The target is a putative chavicol O-methyltransferase from Ricinus communis.

Target sequence: MADGKHDAHELLQAQAHIWNHIFNFINSMSLKSAIQLGIPDAIHSHSRPIFSQLIAALPVHPAKARCIPRLMRILIHSGFFAKAKIEENDEEEGYVLTNASKLLLKENHSSAAPFLLSMLDPILTEPWHYVSTWFQNDDATPFHTAHEMRFWEYAGNEPKVTNSFNKAMASDFYY

Starting binder sequence: PTNAQQVDLILEQLLWHMQQTYGFTDEEVDKMRAIVRKAIDDANGDDEKLLKVLHLIYRLYKILFKKKRKENQ

Predicted starting complex, target first:
């Protein structure tokens, strides 16, 4: 009886561990999307916006406004945003930043957002689909397997990639 | 996991990325690993010192990236 409870606990932990690894990419891409949409900056500038105020401040197609709560729900669960009452006696709640999302604000000279956007760019994420293939071939890196050239040659041909990396490198200059 | 273990995982993820994307050698990343792991050990679980280790990780990454970029130009 006690052994059966330990087995269920261990299986729950093992299965949850697998599920969390499967879905890690969703967490990263949800955060990237929020930054690209300007959500941290919109919340900061509107001082606890309710849903309608947030949507009005974002470049969201009107047909997709109802989908923003889906994005916010996962980001609240992962600790980047929260809900708080606007007034002590108010039943309505607005969105607020957490300590983590404050580090993603454009006005923050130490913002992690440029580094995050660079690291999650498709150019850098695509090679990770080729790691198993790379183990089976003679290419120097998975980047080469995916793009048929080294990163340094690719960046030399793409000014946008070089500019993205330069912006990321400058972001923690004052801390 | 402890905060020190989280910082160590962040280091290993970054080093893995540096090798798999930019082609850093084992020797290059082993030097950075040794510096950072000594700093983690010296922090002895102190969160303020561990925060400084996170800043050190990013600073070392930037230095090594710029050096590697120069070597490949």
């Amino acid at each position: 009886m006690a052994d059966g409870k330990h087995d269920a606990h261990e299986l729950l932990q093992a299965q949850a561990h697998i599920w969390n690894h499967i879905f890690n990419f969703i967490n990263s891409m949800s955060l990237k999307s929020a930054i690209q949409l300007g959500i941290p900056d919109a919340i900061h500038s509107h001082s606890r916006p309710i849903f309608s105020q947030l949507i009005a401040a974002l470049p969201v197609h009107p047909a997709k406004a109802r989908c923003i709560p889906r994005l916010m729900r996962i980001l609240i669960h992962s600790g980047f945003f929260a809900k708080a009452k606007i007034e002590e006696n108010d039943e309505e709640e607005g969105y607020v930043l957490t300590n983590a999302s404050k580090l993603l604000l454009k006005e923050n000279h130490s913002s992690a957002a440029p580094f995050l956007l660079s690291m999650l760019d498709p150019i850098l994420t695509e090679p990770w689909h080729y790691v198993s293939t790379w183990f089976q071939n003679d290419d120097a890196t998975p980047f080469h397997t995916a793009h048929e050239m080294r990163f340094w040659e690719y960046a030399g041909n793409e000014p946008k990639v070089t500019n993205s990396f330069n912006k990321a490198m400058a972001s923690d200059f004052y801390y | 996991p402890t905060n020190a273990q989280q910082v160590d995982l962040i280091l290993e993820q970054l080093l893995w990325h540096m090798q798999q994307t930019y082609g850093f050698t084992d020797e290059e990343v082993d030097k950075m690993r040794a510096i950072v792991r000594k700093a983690i050990d010296d922090a002895n679980g102190d969160d303020e010192k561990l925060l400084k280790v996170l800043h050190l990780i990013y600073r070392l990454y930037k230095i090594l990236f710029k050096k590697k970029r120069k070597e490949n130009q």

Every structure and binding outcome described here was computed rather than measured.

## Trial 1: F65Q

With F65Q in the starting binder, which was the initial baseline, affinity was predicted to fall sharply. On the binder's third helix, F65 had nestled among target F151, W152, F165 and M169. Glutamine kept F165 and M169 but lost F151 and W152. Although binder R69 picked up F165, a polar amide was probably a poor replacement for a ring in such oily surroundings. The substitution was dropped.

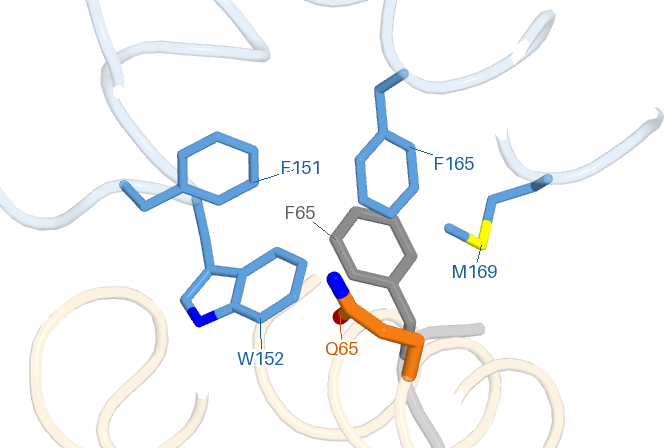
F65Q beside target F151, W152, F165 and M169, with the old side chain gray, the new one orange and target residues blue. These views use one predicted model apiece and draw its polar contacts as dashes; a bond that most other predictions lack is treated as absent in the text.

## Trial 2: H17F

H17F pushed predicted binding upward. Histidine, on the binder's first helix, had rested against target M119, whereas phenylalanine reached both M119 and W128. A nonpolar ring plausibly suited these hydrophobic neighbors better, enough to outweigh the loss of a hydrogen bond from binder K62 to the target's M169 backbone. The H17F design became the baseline.

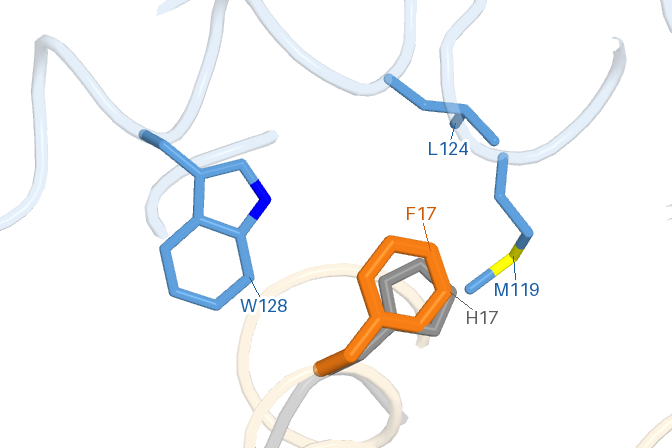
H17F with target M119, L124 and W128.

## Trial 3: H55M

The H55M substitution left predicted affinity about where it was. On the third helix, methionine lay against target Y174 and Y175 just as histidine had, and binder K62 regained its hydrogen bond to the M169 backbone. This spot seemed to accept either a polar ring or a flexible nonpolar chain. The baseline kept H55.

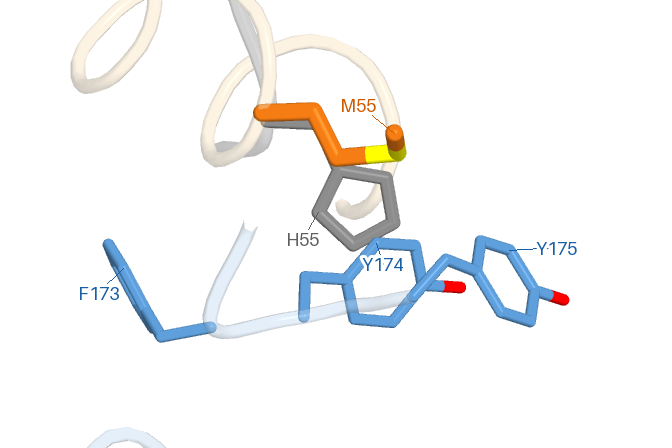
H55M with target F173, Y174 and Y175.

## Trial 4: F65E

With F65E, the modelled binder held the target far less firmly. Glutamate still met target W152 and F165 but lost F151 and M169, while binder R69 gained contact with F165 and gave up its hydrogen bond to target N166. A carboxylate is costly to pull out of water, and these hydrophobic residues probably offered little in return. F65 stayed.

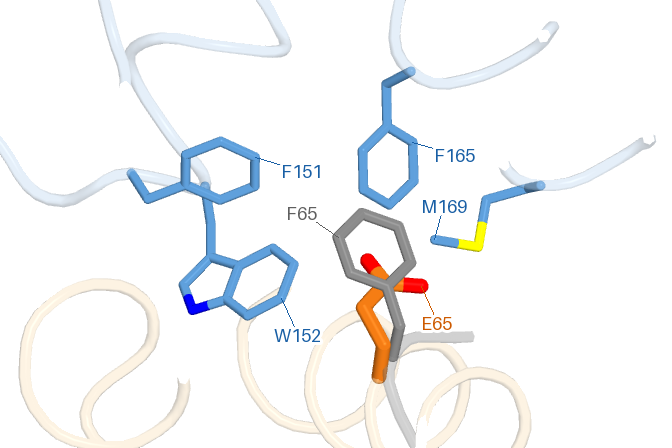
F65E with target F151, W152, F165 and M169.

## Trial 5: R69H

Compared with the baseline, the binder carrying R69H showed essentially no change in predicted affinity. Arginine, late in the third helix, had leaned on target W152 and hydrogen bonded to N166. Histidine kept only the tryptophan contact. The bond may therefore have contributed little, as is common when water can stand in for a polar partner. R69 was retained.

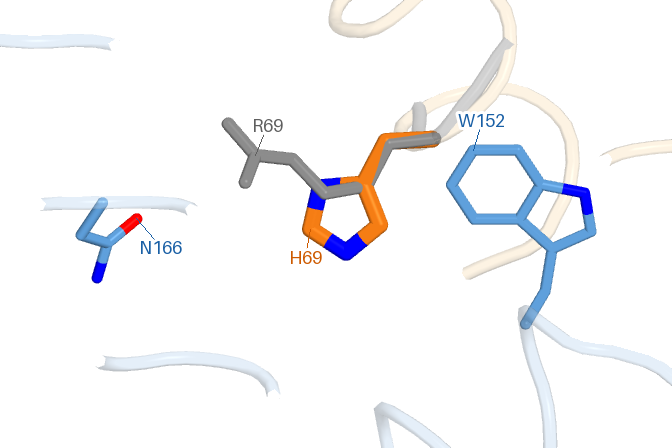
R69H with target W152 and N166.

## Trial 6: Y61D

With Y61D, affinity was expected to decrease. The third-helix tyrosine had covered target F115 and M169, but the short aspartate only grazed F115. Elsewhere, binder T21 reached target F151, binder Y58 reached target Y174, and K62 bonded to the M169 backbone, while R69 lost its bond to N166. These shifts apparently could not make up for replacing a broad ring with a charge. Y61 stayed.

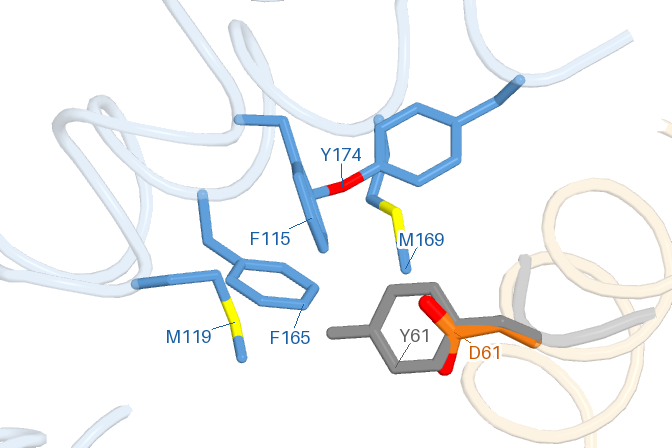
Y61D with target F115, M119, F165, M169 and Y174.

## Trial 7: F17Y

F17Y drove predicted binding steeply downward. Tyrosine preserved phenylalanine's contacts with target M119 and W128 and even added a hydrogen bond to the M119 backbone, so the contacts alone did not explain the result. Possibly the hydroxyl crowded the site, or cost more to strip of water than its bond repaid. The baseline kept F17.

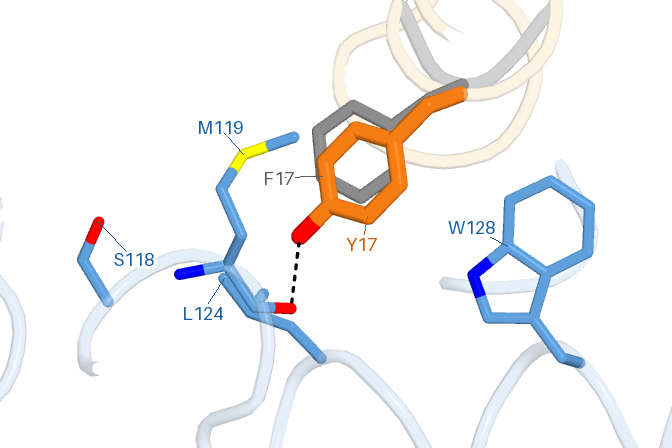
F17Y with target S118, M119, L124 and W128.

## Trial 8: K66M

The K66M substitution had little effect on computed affinity. In the baseline, this third-helix lysine only brushed target M169, and methionine made no lasting contact at all. The position seemed too peripheral for extra hydrophobicity to help, and K66 remained.

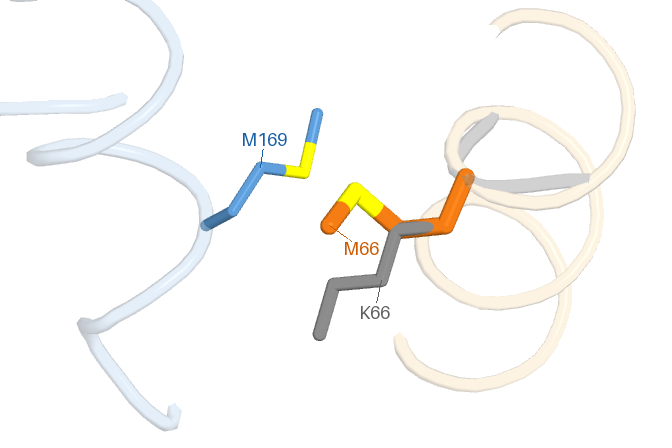
K66M with target M169.

## Trial 9: F65Q

With F65Q, now added to the H17F baseline, the binder was predicted to hold the target less firmly. This time glutamine retained target W152, F165 and M169, but again missed F151. Binder Y22 lost F165 as R69 gained it, and binder H55 and Y58 made new contacts with target Y174. The decline was milder than in trial 1, yet again suggested that an amide could not replace the ring. It was not adopted.

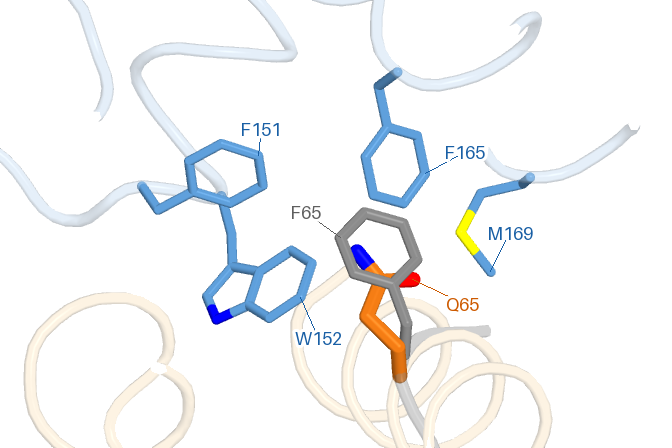
F65Q with target F151, W152, F165 and M169.

## Trial 10: Q19W

Relative to the baseline, the binder carrying Q19W lost predicted affinity. Glutamine, on the first helix, had only skimmed target T141. Tryptophan settled against target W134, but neighboring binder Q20 lost its own contact with that residue. The bulky ring may simply have displaced a useful interaction, and the return of K62's bond to the M169 backbone did not compensate. Q19 stayed.

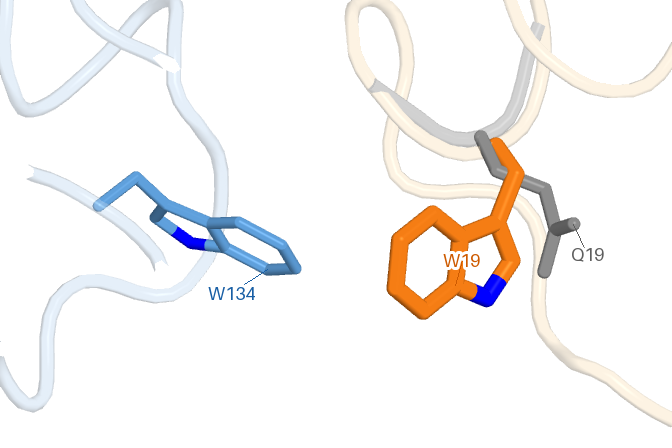
Q19W with target W134.

## Trial 11: Q20D

After Q20D, affinity was predicted to drop. Glutamine had stretched from the first helix across target W128, W134 and P142. The shorter aspartate lost W134, although its backbone hydrogen bonded to that of target F143. Binder T21 also gained target F143 and F151, and H55 bonded to the Y174 backbone. Glutamine's reach and neutrality probably mattered more than these additions, and Q20 was kept.

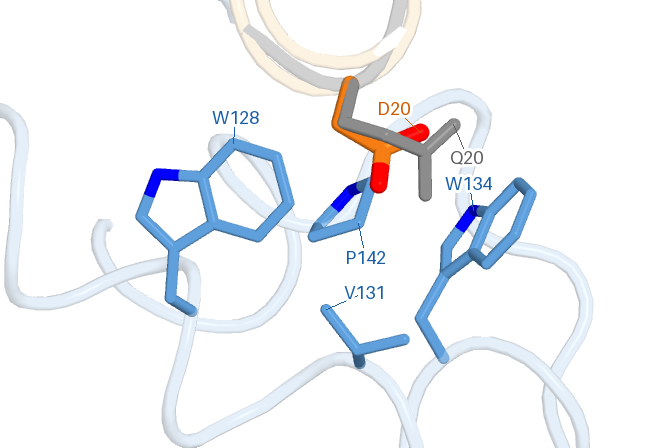
Q20D with target W128, V131, W134 and P142.

## Trial 12: Y22F

Y22F moved predicted binding upward. At the end of the first helix, both rings sat against target F151, W152 and F165, and the backbone hydrogen bond to W152 survived. Elsewhere, binder K62 regained its bond to the M169 backbone, while Y61 lost touch with M169. The contacts gave no clear explanation, but shedding a hydroxyl may have made the ring easier to bury among aromatics. The design with H17F and Y22F became the baseline.

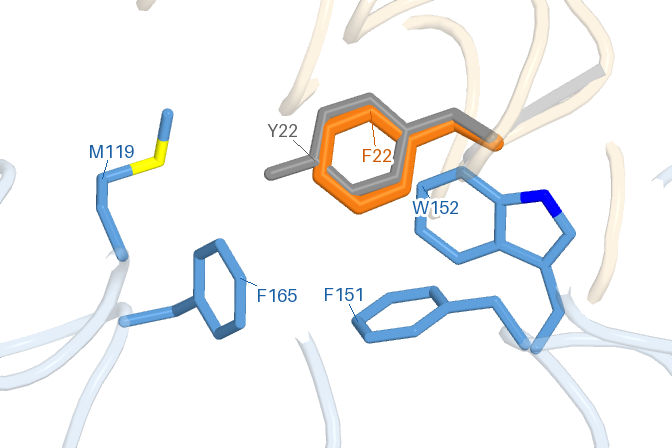
Y22F with target M119, F151, W152 and F165.

## Trial 13: Y58W

The Y58W substitution left modelled affinity roughly unchanged. The third-helix tyrosine had touched target F115 and F173 and hydrogen bonded to the A168 backbone. Tryptophan kept both aromatic neighbors, rested on A168 and bonded to the target's S171 backbone instead. Binder K62 lost its own bond to S171, while H55 gained one to Y174. This looked like an even exchange, and Y58 stayed.

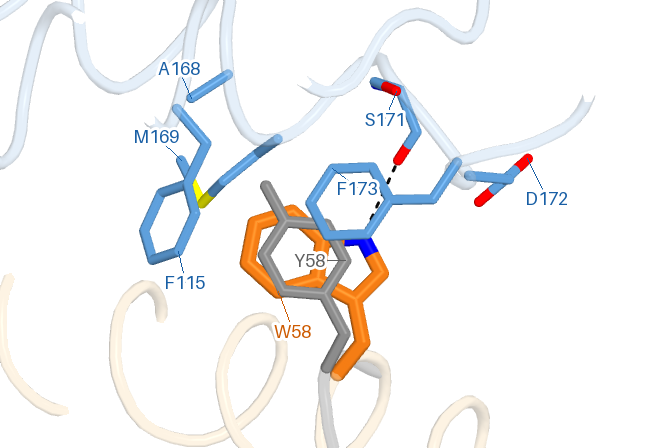
Y58W with target F115, A168, M169, S171, D172 and F173.

## Trial 14: F17L

With F17L, the binder's predicted grip on the target weakened. Leucine still reached target M119 and W128, and binder F22 gained target L124, so no missing contact accounted for the decline. Taken with histidine and tyrosine, the result suggested that position 17 wanted a side chain both flat and wholly nonpolar. F17 was retained.

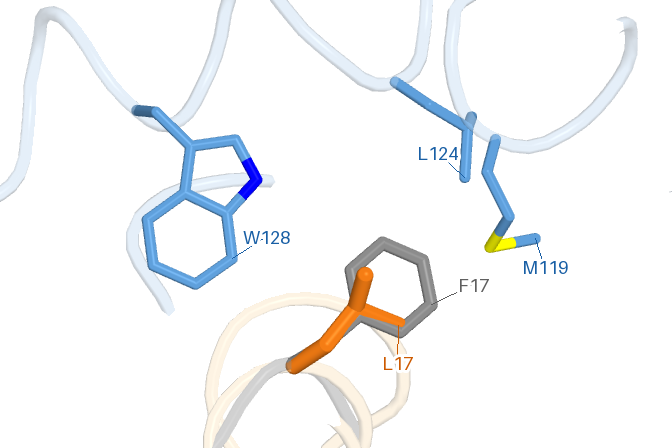
F17L with target M119, L124 and W128.

## Trial 15: F65I

Against the baseline, the binder carrying F65I showed a loss of computed affinity. Isoleucine maintained contact with target W152, F165 and M169 but fell short of F151. Because isoleucine is nonpolar, this implied that hydrophobicity alone was insufficient and that the ring's reach and shape also counted. F65 stayed.

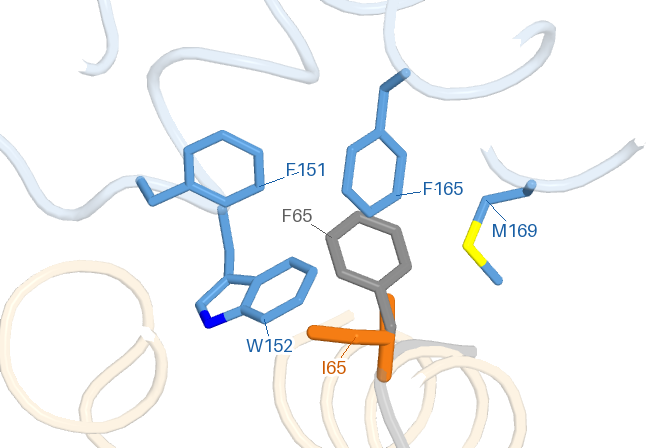
F65I with target F151, W152, F165 and M169.

## Trial 16: F65K

With F65K, affinity was expected to decrease greatly. Lysine lost target F151 and made only glancing contact with W152, F165 and M169. Binder F22 also lost F165, and K62 lost its bonds to the M169 and S171 backbones. As with glutamate, a charge seemed ill suited to this pocket, and here the disruption spread to nearby contacts. The baseline stood.

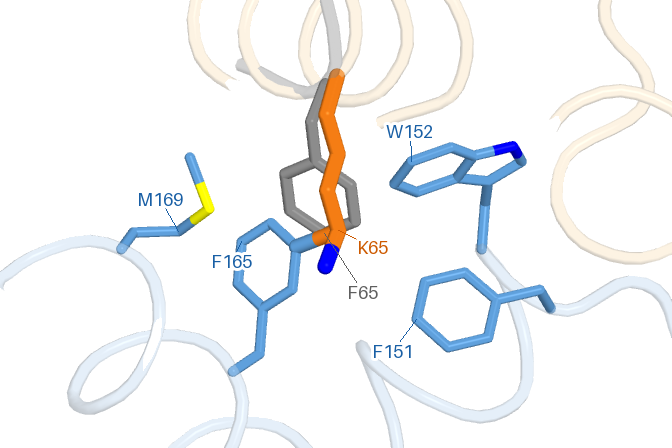
F65K with target F151, W152, F165 and M169.

## The final design

The best design overall carried H17F and Y22F. It was predicted to bind far better than the starting binder, with a confidently modelled interface.

Final binder sequence: PTNAQQVDLILEQLLWFMQQTFGFTDEEVDKMRAIVRKAIDDANGDDEKLLKVLHLIYRLYKILFKKKRKENQ

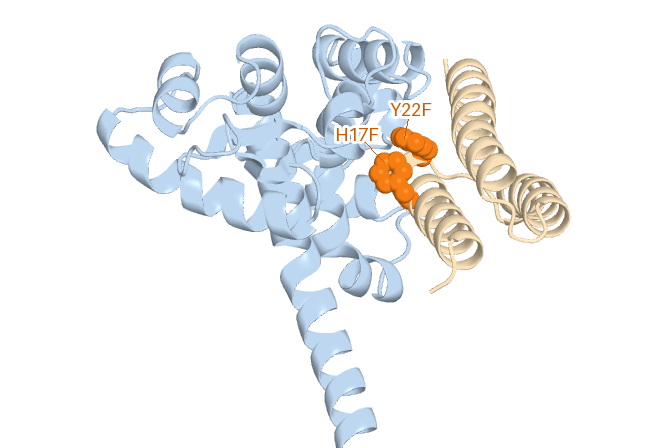
The whole final complex, with the target pale blue, the binder pale orange and the side chains that differ from the start as orange spheres.

## What this target wants

The predictions favored phenylalanine at binder positions 17, 22 and 65. F17 lay against target M119 and W128, where histidine, leucine and tyrosine all fared worse. F22 and F65 shared the aromatic cluster of target F151, W152 and F165, with F65 also covering M169. Every replacement at 65 lost F151 and lowered predicted affinity, and both charged ones did so severely.

Around this core, the models favored a large ring at binder position 61 over target F115, and a long, neutral glutamine at 20 across target W128, W134 and P142. Position 58 accepted tyrosine or tryptophan, each an aromatic able to hydrogen bond to the target's backbone. Binder W16 against target W128 and the salt bridge from binder K62 to target D172 also belonged to the interface, but were never varied. Positions 55, 66 and 69 tolerated the substitutions tried without benefiting.

The predictions argued against charges at binder positions 20, 61 and 65, hydroxyls on the rings at 17 and 22, and tryptophan at 19. Overall, they favored well-fitted nonpolar rings on this aromatic surface, and an added hydrogen bond was no assurance of tighter predicted binding.